Mutating a helical minibinder against a Curtobacterium hydrolase

The target was a hydrolase from Curtobacterium, possibly a single domain of the full protein. The site was a largely hydrophobic surface formed by several strands and their neighbouring loops.

Target sequence: MLDLFGLRVPPHRSDELWGDSAFEHPPVAGVKNLDLVLFNETDHAWGAHVALMVPTGLLHLSAEVGRPTLWQWSDFSLRTRYRTVIGAVRIVR

Starting binder, 85 residues in three helices: SEELERALDEFEDAIRELIRAVRDIRDGDERNDDSRLVKAFRRVLDRFERRARSTDNPEIRRRLAALIVFVQSMLDSLEDYVDSS

Modelled complex:
Amino acid sequence: MLDLFGLRVPPHRSDELWGDSAFEHPPVAGVKNLDLVLFNETDHAWGAHVALMVPTGLLHLSAEVGRPTLWQWSDFSLRTRYRTVIGAVRIVR
Amino acid sequence: SEELERALDEFEDAIRELIRAVRDIRDGDERNDDSRLVKAFRRVLDRFERRARSTDNPEIRRRLAALIVFVQSMLDSLEDYVDSS
């Protein structure tokens, strides 16, 4: 059974990810490729939306598009759901 | 440590595979493109999960756990979308 190996069960939530002091939290101005960036309507990390910074934009699952897609920062700031950048979490490098 | 640095290179390479798959879909817009995305995300997820189970390094495991959350949530939603289409 695939879920016996944890394949379908996420080990962390965005709130737990943000609260993990073991990770560096660079300022938005210092975001590098492969940082995770958290967005929300408010400044709360609970329920925050997560995107991955890459050279050509932010890779994320867009409920609006219905699949993984690459957006620019302006695509997020145009929507109320994503108007607050909570911050970044450096997982790689 | 050198072990961590090598692991980070591996993670970067795997993420580049996902980025390429997403770019190909955006540019191509073919009916089988969702199947290719599922395969790419599944492949990377499987690789991360195997690496997380096999490593004794807690820093590597912690970073993999965060990446697995990201990739798993995208894969789950993508599979639901494909199945409902």

At the start, binder helix 1 ran from target V92, R93 and L34 across to V54, L59 and L70. Helix 3 lay against target F23, I91, L52 and the stretch from L59 to P68, which helix 2 also reached. All structures and binding changes described here were predicted by computation, and none was observed in an experiment. Each round mutated the best design so far, called the parent sequence, and was judged against it.

Round 1. The mutation M74S shortened a helix 3 methionine that rested against target L59, H60 and P68. Predicted affinity was about the same, and the parent sequence was retained. Serine gave up those contacts and touched target L61 instead. Losing so much side chain at little cost suggested that the methionine, although well within the interface, was not essential to it.

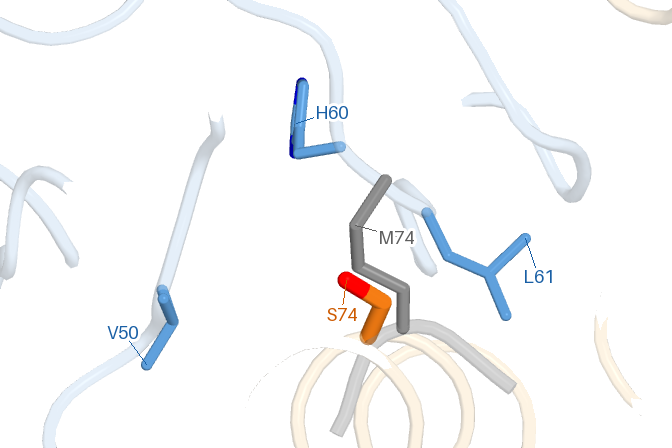
Binder M74S near target V50, H60 and L61, with the old binder laid onto the new pose, the old side chain gray, the new one orange and target residues blue. Dashes in these pictures mark polar contacts in a single prediction; only those that persist from model to model count as bonds in the text.

Round 2. L8Q put a polar amide in helix 1, where leucine had leaned on target V92 and R93. The modelled interface neither improved nor deteriorated appreciably, so leucine stayed. The binder shifted, Q8 only grazed target N33 and L34, and the salt bridges from binder E5 and D9 to target R93 disappeared. Binder L37 meanwhile reached target P68. Neither the leucine nor those salt bridges seemed indispensable.

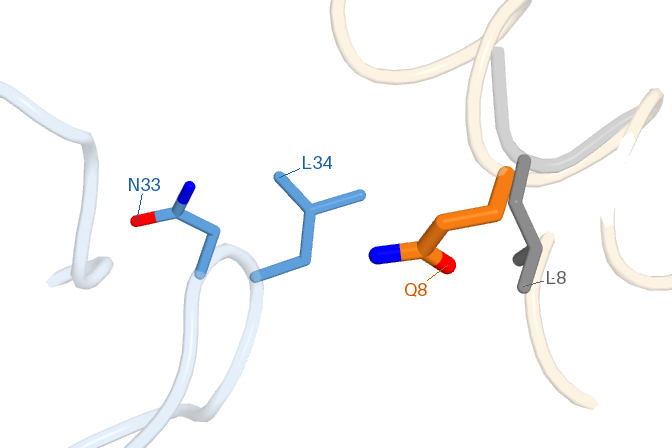
Binder L8Q beside target N33 and L34, with the old binder superimposed on the new pose.

Round 3. L8R and A65G were made together. L8 had contacted target V92 and R93, while A65 in helix 3 had no consistent partner on the target. Predicted affinity was higher, and both mutations entered the parent sequence. In a shifted pose, binder R8 lay against target V92 and hydrogen-bonded to the backbone of N33, V92 and R93, and binder I19 picked up target L59 and L70. G65 remained out of contact. Arginine can reach backbone carbonyls with its tip while its stem covers a nonpolar neighbour, which made it the likelier contributor, but this round could not separate the two mutations.

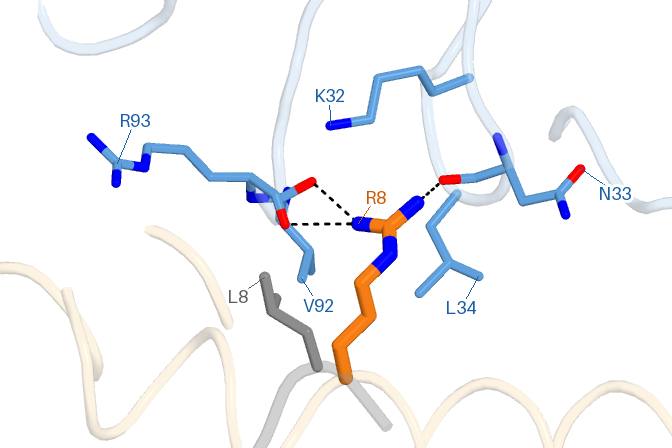
Binder L8R among target K32, N33, L34, V92 and R93, with the old binder overlaid on the new pose.

Round 4. R23E reversed a charge farther along helix 1, where arginine had lain against target L70. The modelled interface improved, and E23 was carried forward. Glutamate kept the L70 contact and added a hydrogen bond to target T56, while binder V22 regained its own contact with L70. A carboxylate is a good acceptor for a threonine hydroxyl, and this pairing may have helped seat that end of the helix.

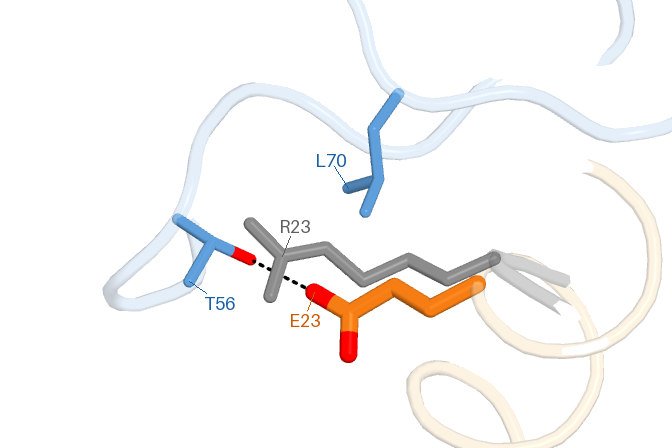
Binder R23E with target T56 and L70.

Round 5. In helix 2, D34L replaced an aspartate that formed a salt bridge with target R67. There was no real change in predicted affinity, and the mutation was set aside. Leucine merely brushed R67, and binder L37 lost its contact with that arginine. Salt bridges near solvent often contribute little, because both charges are well hydrated when apart, and this may have been such a case.

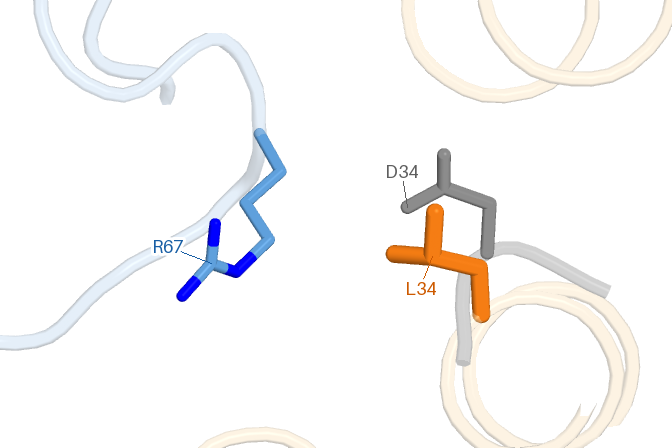
Binder D34L next to target R67.

Round 6. D29N removed a charge from a binder loop residue that had no lasting contact with the target. The modelled interface came out much as before, leaving the parent sequence unchanged. Asparagine found no partner either. Elsewhere, binder R63 gained a salt bridge to target E24 and a hydrogen bond to the backbone of R90, while binder L37 lost target R67. Contacts could evidently come and go at a distance without altering the overall result.

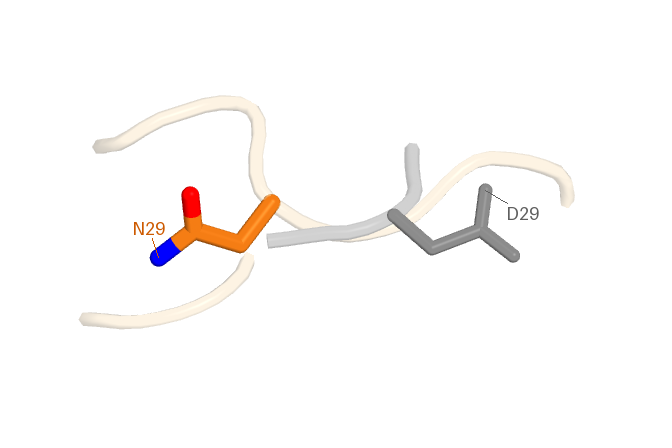
Binder D29N, with the old binder laid onto the new pose and no target residue near enough to draw.

Round 7. This round combined L18D in helix 1 with F70T in helix 3. L18 had only skimmed target L59, whereas F70 sat against target L36, V50, A51 and L52. Predicted affinity was far lower, and both mutations were discarded. The binder could no longer be placed reliably, so no new contacts could be read. Threonine probably left a hydrophobic patch uncovered, and aspartate may have put a charge in nonpolar surroundings and disturbed the helical bundle. Either or both could have been responsible.

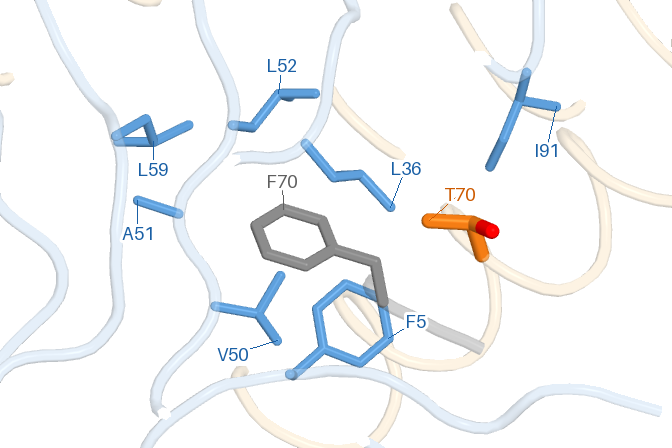
Binder F70T with target F5, L36, V50, A51, L52, L59 and I91.

Round 8. A66V enlarged a helix 3 alanine that touched target F23 and I91. The result was a higher predicted affinity, and valine joined the parent sequence. It preserved both contacts and extended to target L17. Its additional methyl groups plausibly filled spare room among these hydrophobic side chains, enough to outweigh valine's weaker preference for a helix.

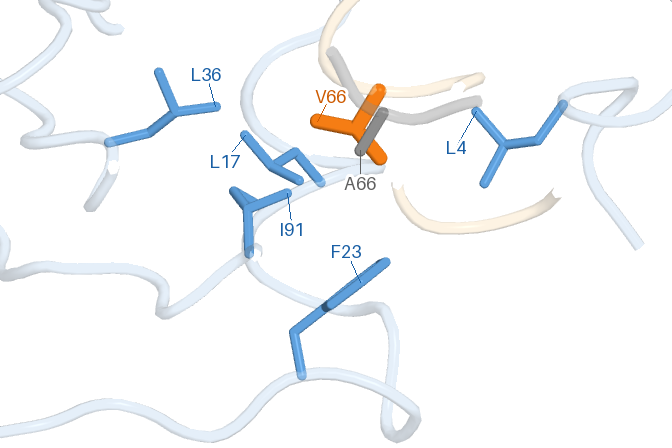
Binder A66V amid target L4, L17, F23, L36 and I91.

Round 9. Near the end of helix 3, Y81M exchanged a tyrosine that made only glancing contact with target R67. Predicted affinity held roughly level, and tyrosine was kept. Methionine made similarly faint contacts with target G66 and R67, and binder E49 came against target F5. Position 81 appeared too peripheral for this exchange of large side chains to matter.

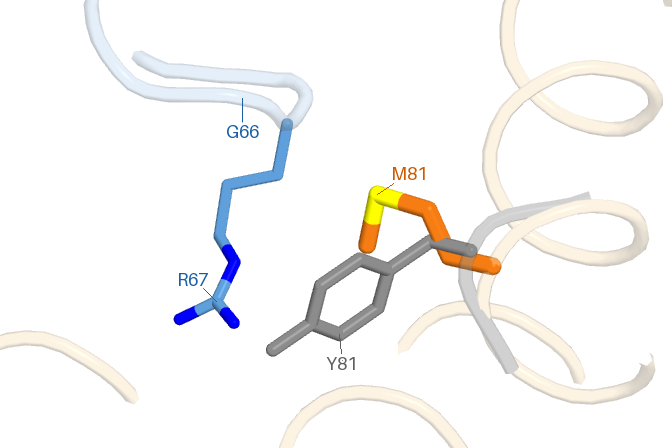
Binder Y81M beside target G66 and R67.

Round 10. R8D was paired with R63Y. Binder R8 had touched target V92 and hydrogen-bonded to the backbone of N33 and V92. Binder R63 had lain against target F23 and I91, with a hydrogen bond to the I91 backbone. The modelled interface deteriorated, and neither mutation was adopted. D8 formed a salt bridge with target R93, and Y63 contacted target L34, I91 and R93, but both arginines' backbone hydrogen bonds were gone. Binder F11, V22 and L67 also lost hydrophobic contacts. The new interactions apparently did not repay these losses, although the cost could not be assigned to one mutation.

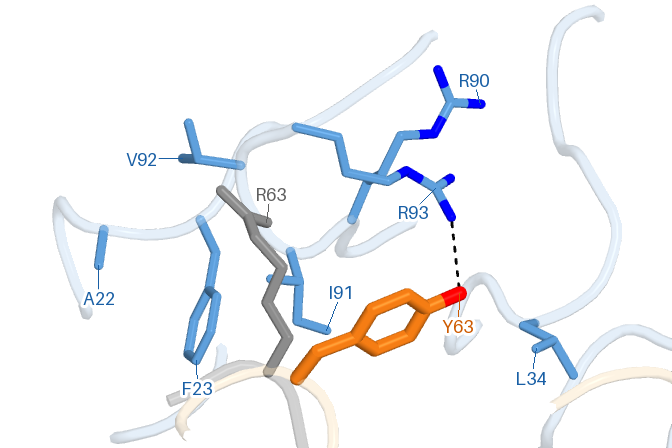
Binder R63Y with target A22, F23, L34, R90, I91, V92 and R93.

Round 11. F70H substituted a smaller, more polar ring for the phenylalanine that covered target L36, V50, A51, L52 and L59. Predicted affinity was lower, so phenylalanine remained. Histidine reached only L36 and V50, and helix 1 traded contacts with target V92, L34 and L52 for others at V54, L59 and L70. This single mutation indicated that the patch favored a large nonpolar side chain, probably because burying histidine's nitrogens costs hydration. That also fitted the result with threonine in round 7.

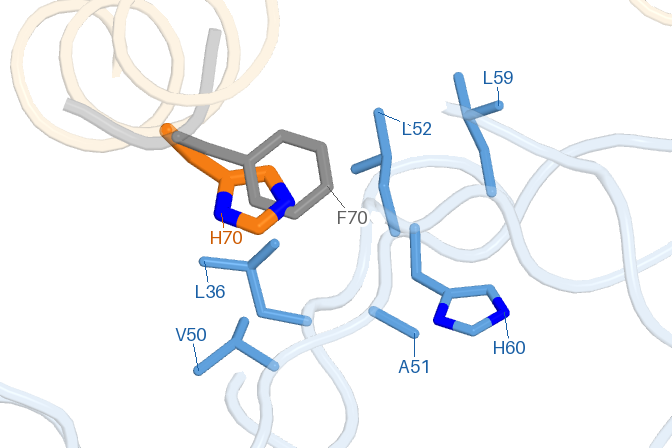
Binder F70H facing target L36, V50, A51, L52, L59 and H60.

Round 12. The mutations were L37F in helix 2 and L67I in helix 3. In this parent sequence L37 had no persistent target contact, and L67 touched target I91. The modelled interface deteriorated sharply, and the pair was rejected. F37 just reached target P68, and I67 still touched I91. Binder E12 gained a salt bridge to target R93, but binder R8 no longer rested on V92, and I19 lost L59 and L70. The contacts at the mutated positions did not explain so large a decline. A bulkier ring or a beta-branched side chain might have altered how the helices fitted together, but neither was tested alone.

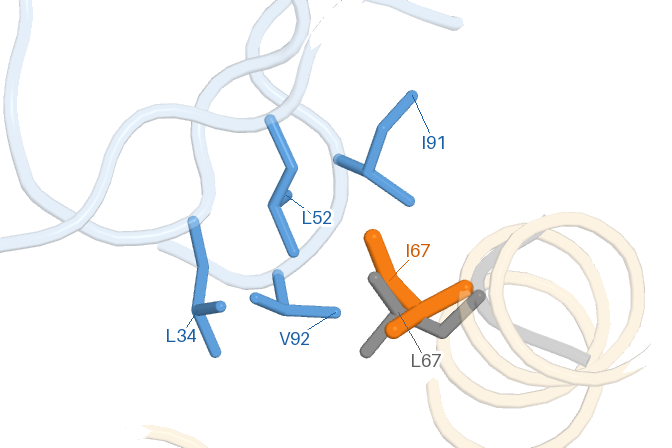
Binder L67I near target L34, L52, I91 and V92.

Round 13. R8D was now made by itself, removing the arginine that touched target V92 and bonded to the backbone of N33 and V92. The variant had lower predicted affinity, and R8 was retained. Aspartate still touched V92 but made neither hydrogen bond, and the salt bridge of round 10 did not appear. A short carboxylate cannot donate hydrogen bonds to carbonyls, which likely explained the loss. R8D could thus have accounted for the decline in round 10, leaving the effect of R63Y unresolved.

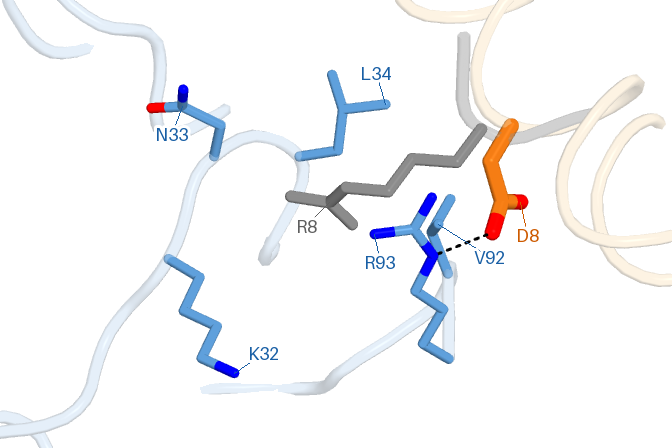
Binder R8D among target K32, N33, L34, V92 and R93.

Round 14. S77G removed the side chain of a helix 3 serine that sat against target L61. The modelled interface improved, and glycine became part of the parent sequence. G77 made only light contact with target L61 and G66. Binder Y81 now settled against G66, while binder F70 lost target L59. Glycine usually destabilizes a helix, but here it may have allowed a closer approach or spared a hydroxyl from burial against leucine. The contacts alone did not settle the reason.

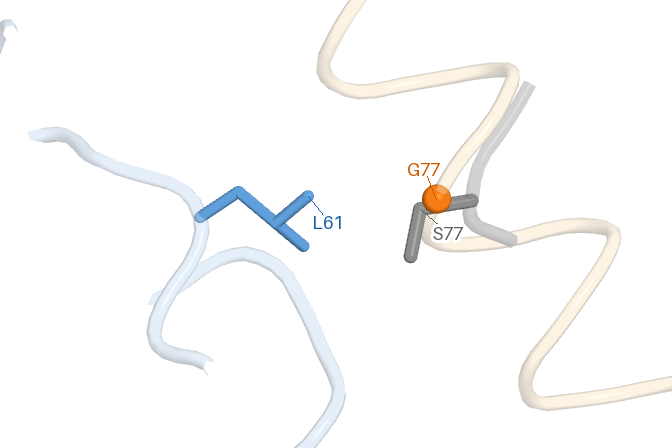
Binder S77G next to target L61.

Round 15. V69N made a helix 3 residue polar where valine had lightly touched the target loop at P10, P11 and H12. Predicted affinity was essentially unchanged, and valine stayed. Asparagine remained in loose contact with the two prolines. Such a slight association presumably placed few demands on the chemistry of this position.

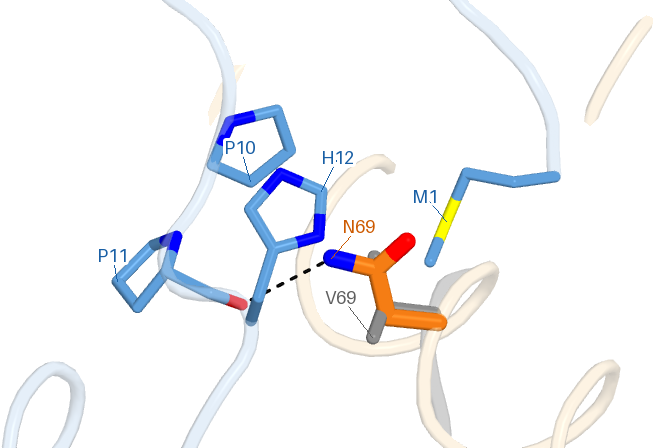
Binder V69N with target M1, P10, P11 and H12.

Round 16. R63A cut back the arginine that contacted target F23 and I91, hydrogen-bonded to the I91 backbone and lay close to the positively charged target R93. Predicted affinity was higher, and the mutation was kept. Alanine retained only the nonpolar contact with I91. Farther along helix 3, binder V66 engaged target P11 and firmed up against L17, and binder V69 came to rest on P10. Relief of charge repulsion and a closer fit of the helix probably outweighed the lost hydrogen bond.

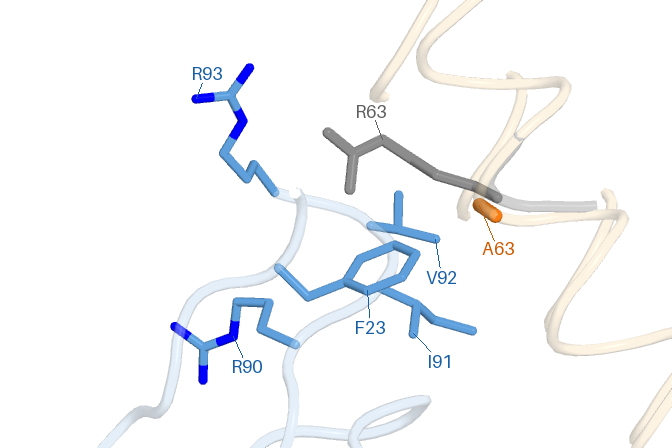
Binder R63A beside target F23, R90, I91, V92 and R93.

The best design came from round 16 and carried L8R, R23E, R63A, A65G, A66V and S77G. Its predicted affinity was far higher than that of the starting binder, and its interface was modelled with confidence.

Final sequence: SEELERARDEFEDAIRELIRAVEDIRDGDERNDDSRLVKAFRRVLDRFERRARSTDNPEIRRALGVLIVFVQSMLDGLEDYVDSS

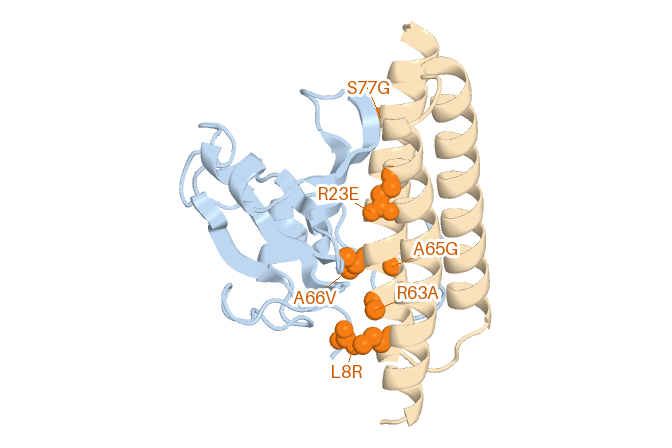
The whole final complex, with the target pale blue, the binder pale orange and side chains that differ from the start shown as orange spheres.

Overall, the predictions favored a hydrophobic centre built on helix 3, with a large nonpolar ring at binder position 70 over target L36, V50, A51 and L52, and valine rather than alanine at binder 66 against target L17, F23 and I91. They preferred small residues alongside, with alanine at binder 63 near target I91 and R93, and glycine at binder 77 by target L61. In helix 1, binder F11, I15, I19 and V22 supplied nonpolar contacts from target V92 and L34 across to L70, although these four were never mutated. At the edges, the predictions favored a long hydrogen-bond donor, arginine, at binder 8 for the target backbone around V92. They also favored glutamate at binder 23 beside target L70, though its hydrogen bond to T56 was not evident in the final model.

Binder positions 29, 34, 69, 74 and 81 tolerated the substitutions tried. The predictions argued against a smaller polar residue at binder 70, aspartate at 8 and arginine at 63 next to target R93, and most strongly against the combinations L18D with F70T and L37F with L67I.